Client: The target is a DUF5680 domain-containing protein from Betaproteobacteria.

Target sequence: MQLLSYLGKPLKSDEVIELLERFDMQVVYEFDRLHEDSPDAYYASAYDGGFQCGFNEHQVLNVIWTYVSPAEGHAAVDLATLGTPAFDRFALARDYAQHKGIRTTQSQSGDGWIRFEYDTAWVHYEFTEGRLTRVTLSRPNP

Starting binder sequence: VIRVEDFEDVLDPEILDALEALLDDDDEVLEIDVEVYDDGEDYDVEVLLRIPRRRIRFHFRRRRR

Co-folded model of the target and the binder:
Amino acid sequence: MQLLSYLGKPLKSDEVIELLERFDMQVVYEFDRLHEDSPDAYYASAYDGGFQCGFNEHQVLNVIWTYVSPAEGHAAVDLATLGTPAFDRFALARDYAQHKGIRTTQSQSGDGWIRFEYDTAWVHYEFTEGRLTRVTLSRPNP
Amino acid sequence: VIRVEDFEDVLDPEILDALEALLDDDDEVLEIDVEVYDDGEDYDVEVLLRIPRRRIRFHFRRRRR
Repeated sequence: MQLLSYLGKPLKSDEVIELLERFDMQVVYEFDRLHEDSPDAYYASAYDGGFQCGFNEHQVLNVIWTYVSPAEGHAAVDLATLGTPAFDRFALARDYAQHKGIRTTQSQSGDGWIRFEYDTAWVHYEFTEGRLTRVTLSRPNP
Repeated sequence: VIRVEDFEDVLDPEILDALEALLDDDDEVLEIDVEVYDDGEDYDVEVLLRIPRRRIRFHFRRRRR
């Protein structure tokens, strides 16, 4: 299983449905009938898998939040399932991107985060107290 | 034959639209289970939608304050 490979798949696709069933996920849709301030987004958490999927208003999977450090009721994600390299430290991620010629954006100060910006996906690495705590997989410009 | 639109007197139009977006024209709906929780502060609807080889659990939520 490679989580990165699910980006761009429709909620109703066989692949996404199988993922939802494997991790006993429930799709949450928040809406507001009163207009204007309503966020139209779908979310599904895999608490034991350590990740949460987000779908846009067209039911296309456009973001996966993964918790390297347990949070928000989620266990730690299995880093082998991401579909992208994992880095224990900010400097390792930065040096890897430089060596591979990967375009990046990063936090202005400290060792907060770095984002790899591939043509078809963005991978955001977040560090807390010098250690990797979250990896967010997304379609470009979510 | 169960159709999602047969629930239009129980489900809000936005919920019906979301469920219908999942269905192809030839999908056969085998089961729809609906549970509504409305306490005036939160409006929550849980839906189990079952079609051949697929089971999807939804939680529709609107917060009213």

Consultant: All structures and effects here are computed, not measured, and come from comparing predicted interfaces.

Client: What does F58N, in the binder's third strand, do in the first trial?

Consultant: It is predicted to weaken binding. F58 rests against the target's L11 and V27, whereas the variant has no reliable placement. A small polar amide is probably a poor substitute for a ring on that hydrophobic patch.

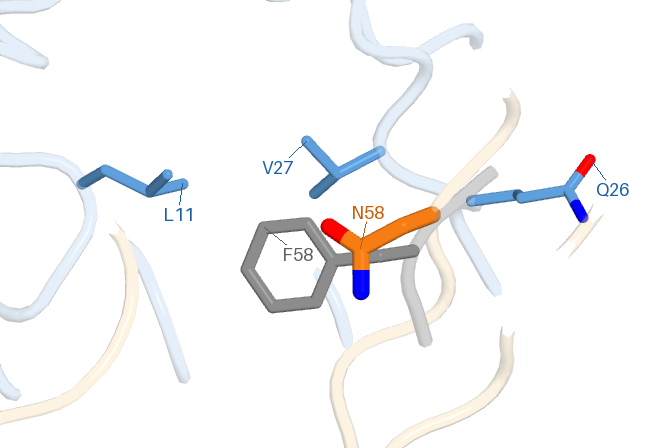
F58N beside target L11, Q26 and V27, with the old side chain gray, the new one orange and target residues blue. The close-ups each come from a single predicted structure, whose polar contacts are dashed; only those that persist from model to model count as bonds in the text.

Client: What about R55G with H59F, in the same strand?

Consultant: The pair is predicted to bind worse. In the parent sequence, R55 hydrogen-bonds to target E21 through a backbone contact, while H59 touches target Q26 and V28 and pairs backbones with V27 and Y29. The variant's position is uncertain. Glycine may loosen the strand, but either edit could be responsible.

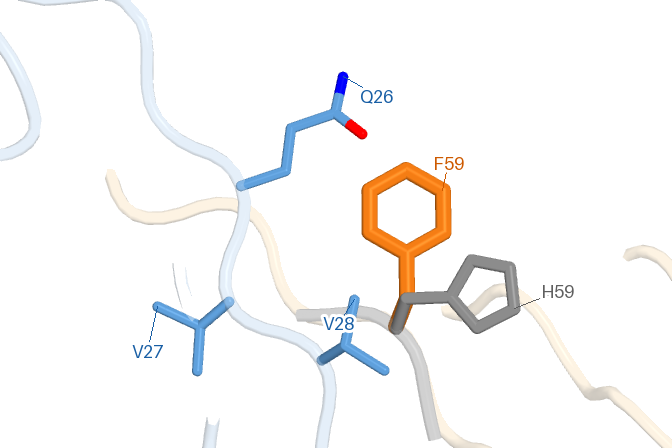
H59F beside target Q26, V27 and V28.

Client: And E46Y in the second strand, with R61V in the third?

Consultant: Together they are predicted to strengthen binding greatly, and both enter the parent sequence. E46 only grazes target Q26, while tyrosine lies against it. V61 gives up arginine's salt bridge to target E30, but still touches that residue and keeps the backbone hydrogen bonds to Y29 and F31. Tyrosine's broad face and valine's preference for strands could both help.

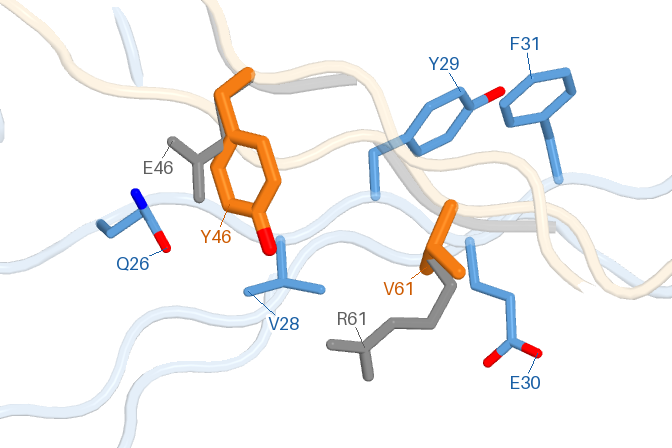
R61V and E46Y with target Q26, V28, Y29, E30 and F31.

Client: How does A18F in the second helix fare with the loop edit R53H?

Consultant: Predicted binding is about unchanged, so neither is kept. F18 retains alanine's contact with target Y42 and backbone hydrogen bond to Q59, and adds packing against L11, Y29 and Q59. H53 loses arginine's faint touch on target E21. The extra contacts bring no net gain in this pairing.

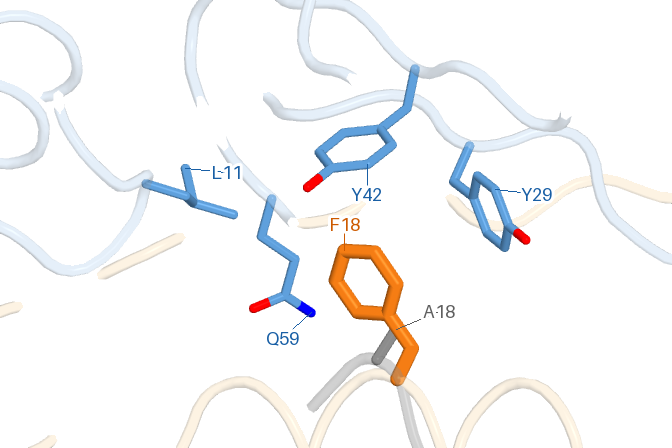
A18F among target L11, Y29, Y42 and Q59.

Client: What happens with R54E and R55Y in the third strand?

Consultant: This variant is predicted to bind worse. Position 54 still touches target I17, but its salt bridge with target D14 becomes a meeting of negative charges. Y55 keeps the hydrogen bond to target E21 and also leans on it. Repulsion plausibly outweighs that gain and new links from binder L22 to target Q59 and binder D27 to target K12, though the edits are not separated.

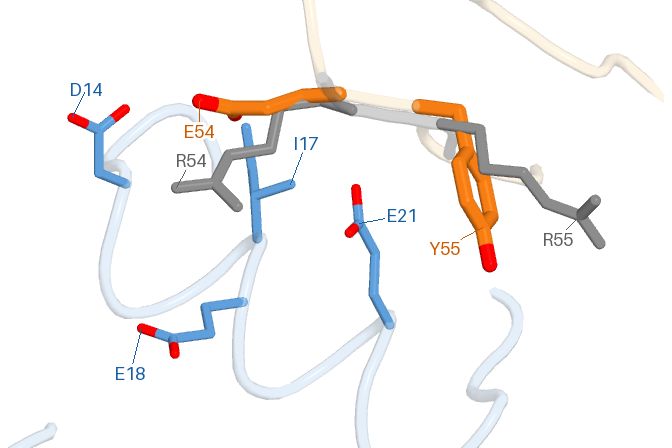
R54E and R55Y with target D14, I17, E18 and E21.

Client: What of Y46E with R57D?

Consultant: They are predicted to weaken binding sharply, leaving no dependable bound structure. In the parent sequence both residues touch target Q26. R57 also pairs backbones with target V27, and holds target D24 through a salt bridge and a hydrogen bond to its backbone. Aspartate would put acid beside acid, and losing the tyrosine may add to the cost.

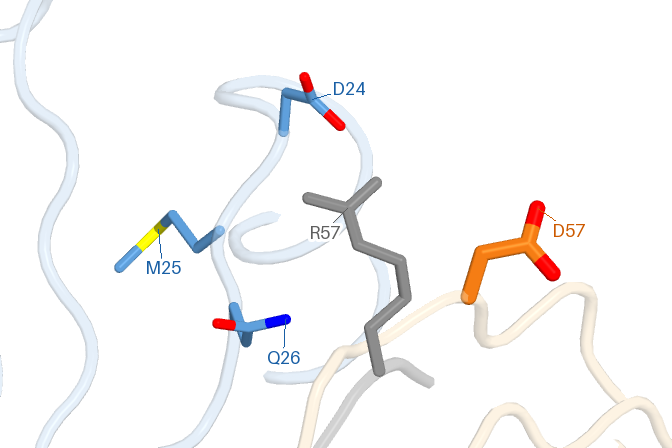
R57D near target D24, M25 and Q26, with the variant laid onto the parent sequence's pose.

Client: And A18G with R57Y?

Consultant: The pair is predicted to bind far worse, and its placement is uncertain. Tyrosine cannot reproduce R57's salt bridge to target D24. Glycine removes the methyl group that meets target Y42 and tends to destabilize helices. Either could matter.

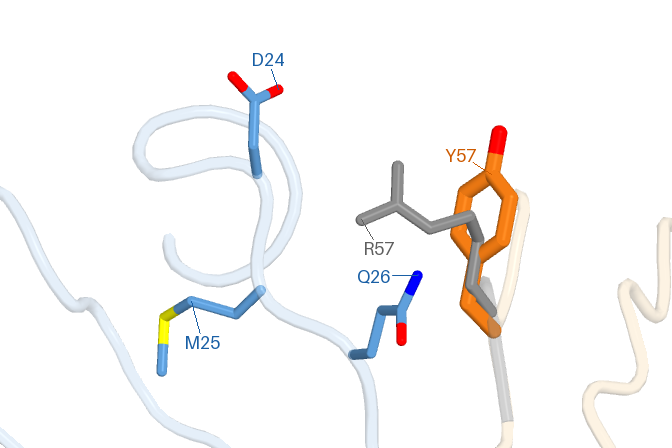
R57Y near target D24, M25 and Q26.

Client: What does D24F do in the binder's loop?

Consultant: It is predicted to weaken binding. Binder D24 forms a salt bridge with target K12, which phenylalanine hardly reaches, so the lost charge is a likely cause. Elsewhere, binder Y43 leaves target F31 and binder R63 gains a salt bridge to target E30.

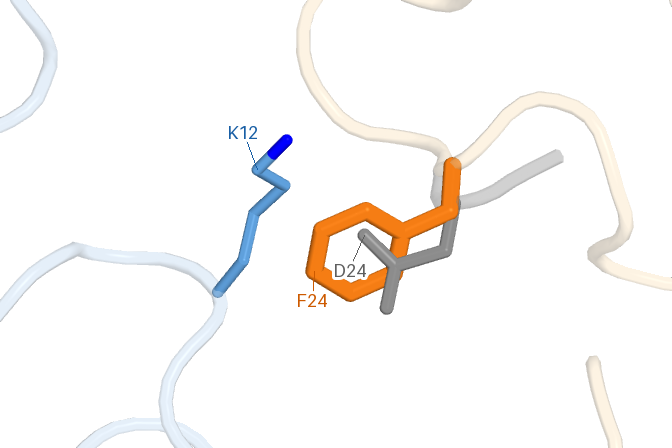
D24F beside target K12.

Client: How about Y43Q in the second strand?

Consultant: It makes little difference to predicted binding and is not kept. Tyrosine touches target F31, while glutamine has no lasting contact. A salt bridge appears between binder R63 and target E30, so the ring seems dispensable in this variant.

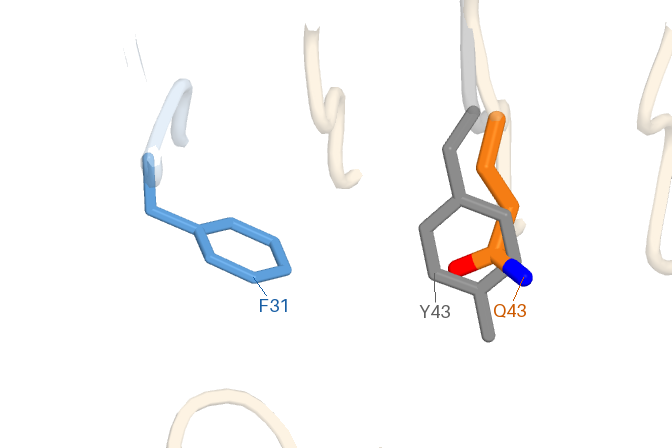
Y43Q near target F31.

Client: And D24E in the binder?

Consultant: The variant is predicted to bind about as well, and the parent sequence stays. Glutamate preserves the salt bridge to target K12, suggesting that charge matters more here than exact length.

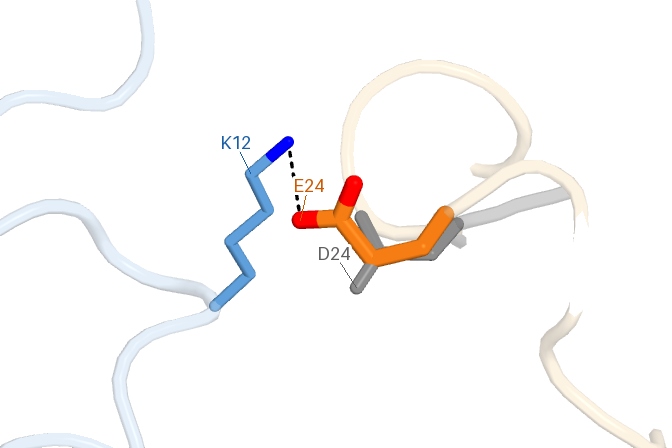
D24E beside target K12.

Client: What comes of R63K, near the binder's end?

Consultant: That edit is predicted to weaken binding. Arginine only brushes target E30, and lysine brushes E30 and F31. Both are positive, and these faint contacts do not explain the loss.

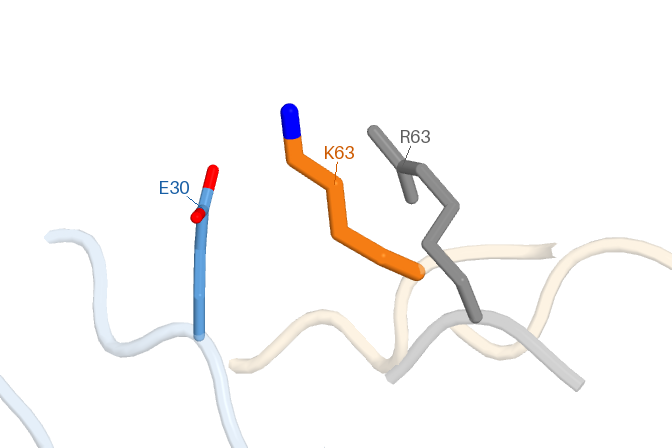
R63K near target E30.

Client: What about R57H with H59Y?

Consultant: Together they are predicted to bind much worse, with no trustworthy docked arrangement. Both sit in the stretch that pairs with target V27 and Y29, and both original side chains touch Q26. Histidine is shorter than arginine and mostly neutral, so it probably cannot hold target D24. Every replacement of R57 so far accompanies a large loss, but always alongside another edit.

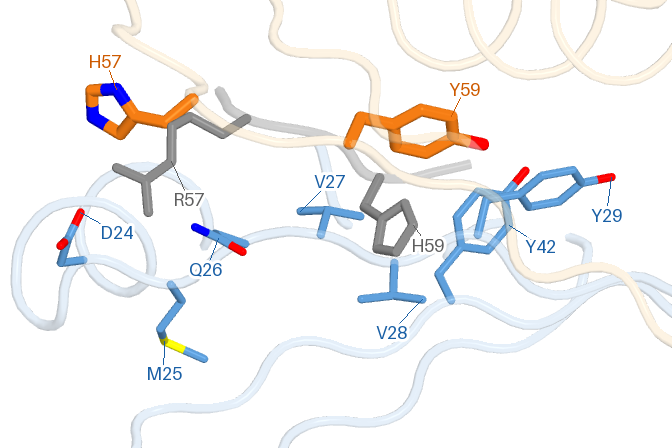
H59Y and R57H with target D24, M25, Q26, V27, V28, Y29 and Y42.

Client: How does Y43V fare?

Consultant: It is predicted to bind worse. Valine loses the contact with target F31, and binder R63 gains its bridge to target E30. Glutamine does the same with no penalty, so these contacts do not account for the difference.

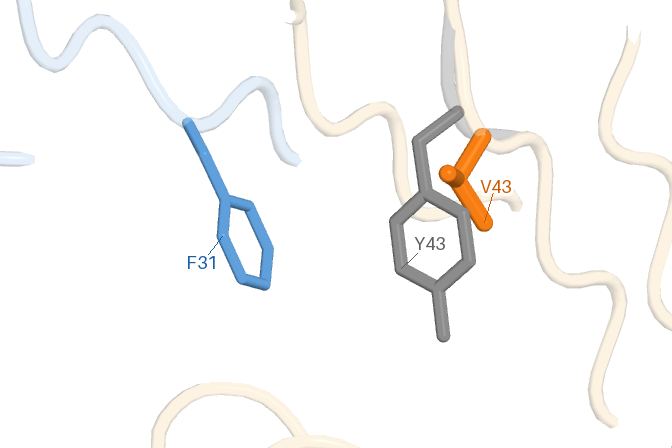
Y43V near target F31.

Client: And I15V in the second helix, with D24Q?

Consultant: The combination is predicted to weaken binding substantially. V15 still meets target F31, and Q24 touches target K12 but without a salt bridge. Binder E14 also comes near the like-charged target D40, while binder R64 gains a bridge to target D32. The loss fits a preference for acid at position 24, though valine, which is less suited to helices, may contribute.

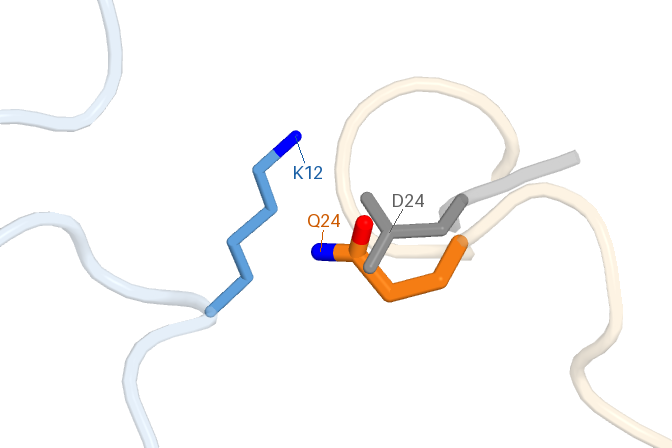
D24Q beside target K12.

Client: What about the loop edit D42S with Y46E?

Consultant: This pair is predicted to bind far worse, and cannot be placed reliably. Binder D42 has no persistent target contact, while Y46 lies against target Q26. That points toward the lost tyrosine, although D42S could affect the binder's own fold.

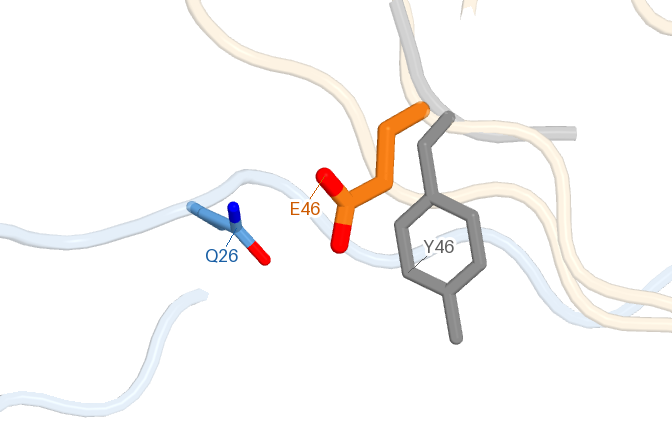
Y46E near target Q26.

Client: What do D12N, in a loop, and A18L do?

Consultant: They are predicted to weaken binding markedly. N12 makes fuller contact with target F31 than aspartate does, and binder R57 adds packing against target D24. L18 still touches target Y42 but loses the backbone hydrogen bond to Q59. That loss may count, but bulk alone is an unlikely explanation, since the variant with F18 holds level.

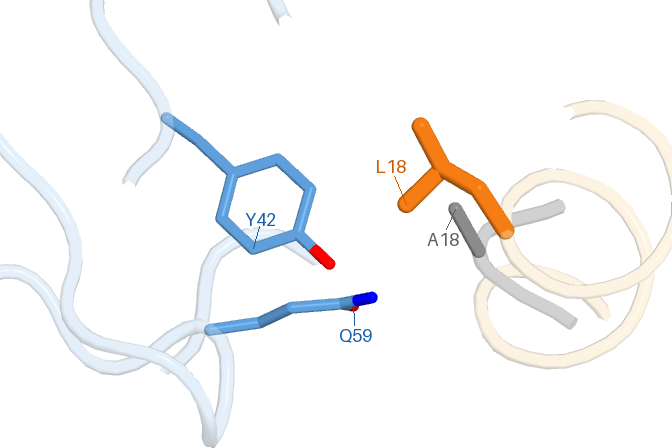
A18L beside target Y42 and Q59.

Client: And P52G, in the loop before the third strand?

Consultant: It is predicted to strengthen binding and joins the parent sequence. Neither proline nor glycine makes steady contact with the target. Elsewhere, binder L22 gains a backbone hydrogen bond to target Q59, and binder D27 settles against target K12 with a salt bridge. A more flexible turn may let the binder seat better, though similar links also appear in the R54E and R55Y variant, which fares worse.

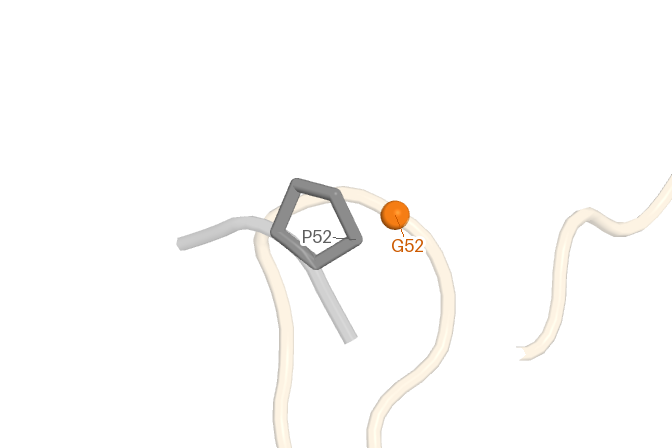
P52G, with no target residue close enough to be drawn.

Client: What about E14D with I15H, in the second helix?

Consultant: The pair is predicted to bind better, and both edits are kept. Binder position 14 moves from target F31 to R33, while H15 keeps isoleucine's contact with F31. Binder D17 gains a salt bridge to target R33. Binder A18 trades target Y42 and Q59 for packing and a backbone hydrogen bond with Y29, and binder D12 loses contact with F31. The helix appears to reseat, bringing its acids toward a positive residue, but neither edit can be credited alone.

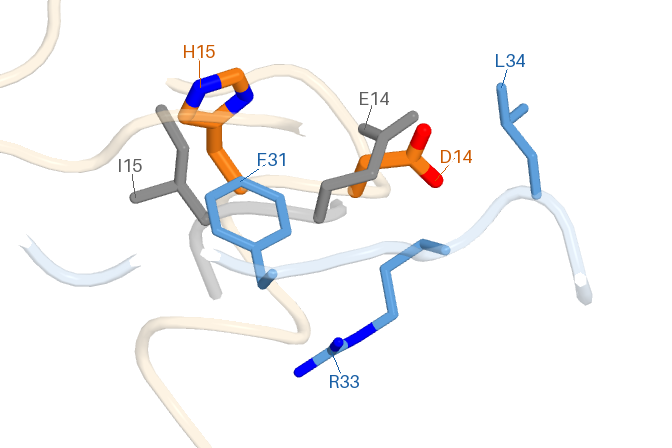
E14D and I15H with target F31, R33 and L34, with the old binder laid onto the new pose.

Client: Which design is best overall?

Consultant: The one carrying E14D, I15H, E46Y, P52G and R61V. It is predicted to bind far better than the start, with a confidently modelled interface.

Final sequence: VIRVEDFEDVLDPDHLDALEALLDDDDEVLEIDVEVYDDGEDYDVYVLLRIGRRRIRFHFVRRRR

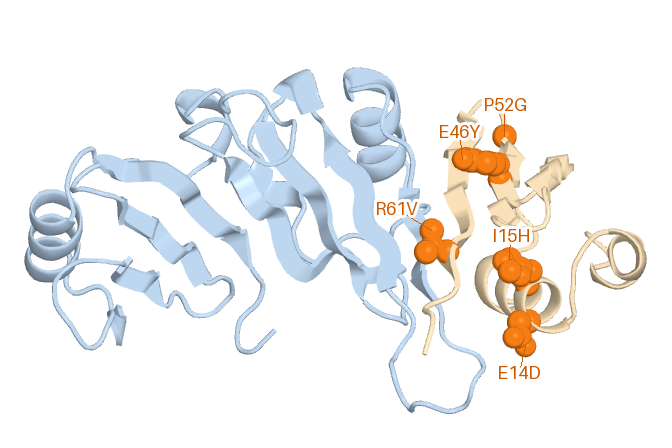
The whole final complex, with the target pale blue, the binder pale orange and side chains that differ from the start as orange spheres.

Client: So what does this target want from a binder?

Consultant: The predictions favor a strand, binder positions 57 to 63, that pairs backbones with target V27, Y29 and F31. Along it, they favor a hydrophobic ring at 58 for target L11, V27 and Y42, with F60 against Y29 and F31. Valine serves at 61. Arginine appears to suit 54, 57 and 63, which in the final model bridge to target E21, D24 and E30.

Beside that strand, the favored helix sets H15, A18 and L22 against the target's aromatic F31 and Y29, with binder D14 and D17 toward target R33. Target K12 seems to want a nearby acid, supplied by binder D24 at the start and D26 in the final model. Glycine is favored at 52, and tyrosine at 46 is worth keeping, although its contact with target Q26 does not feature in the final model.

The predictions argue against a small polar residue at 58, valine at 43, lysine at 63 and phenylalanine at 24. On the evidence of paired edits only, they also discourage acids at 46, 54 and 57, other replacements of R57, larger rings at 59, glutamine at 24, and glycine or leucine at 18.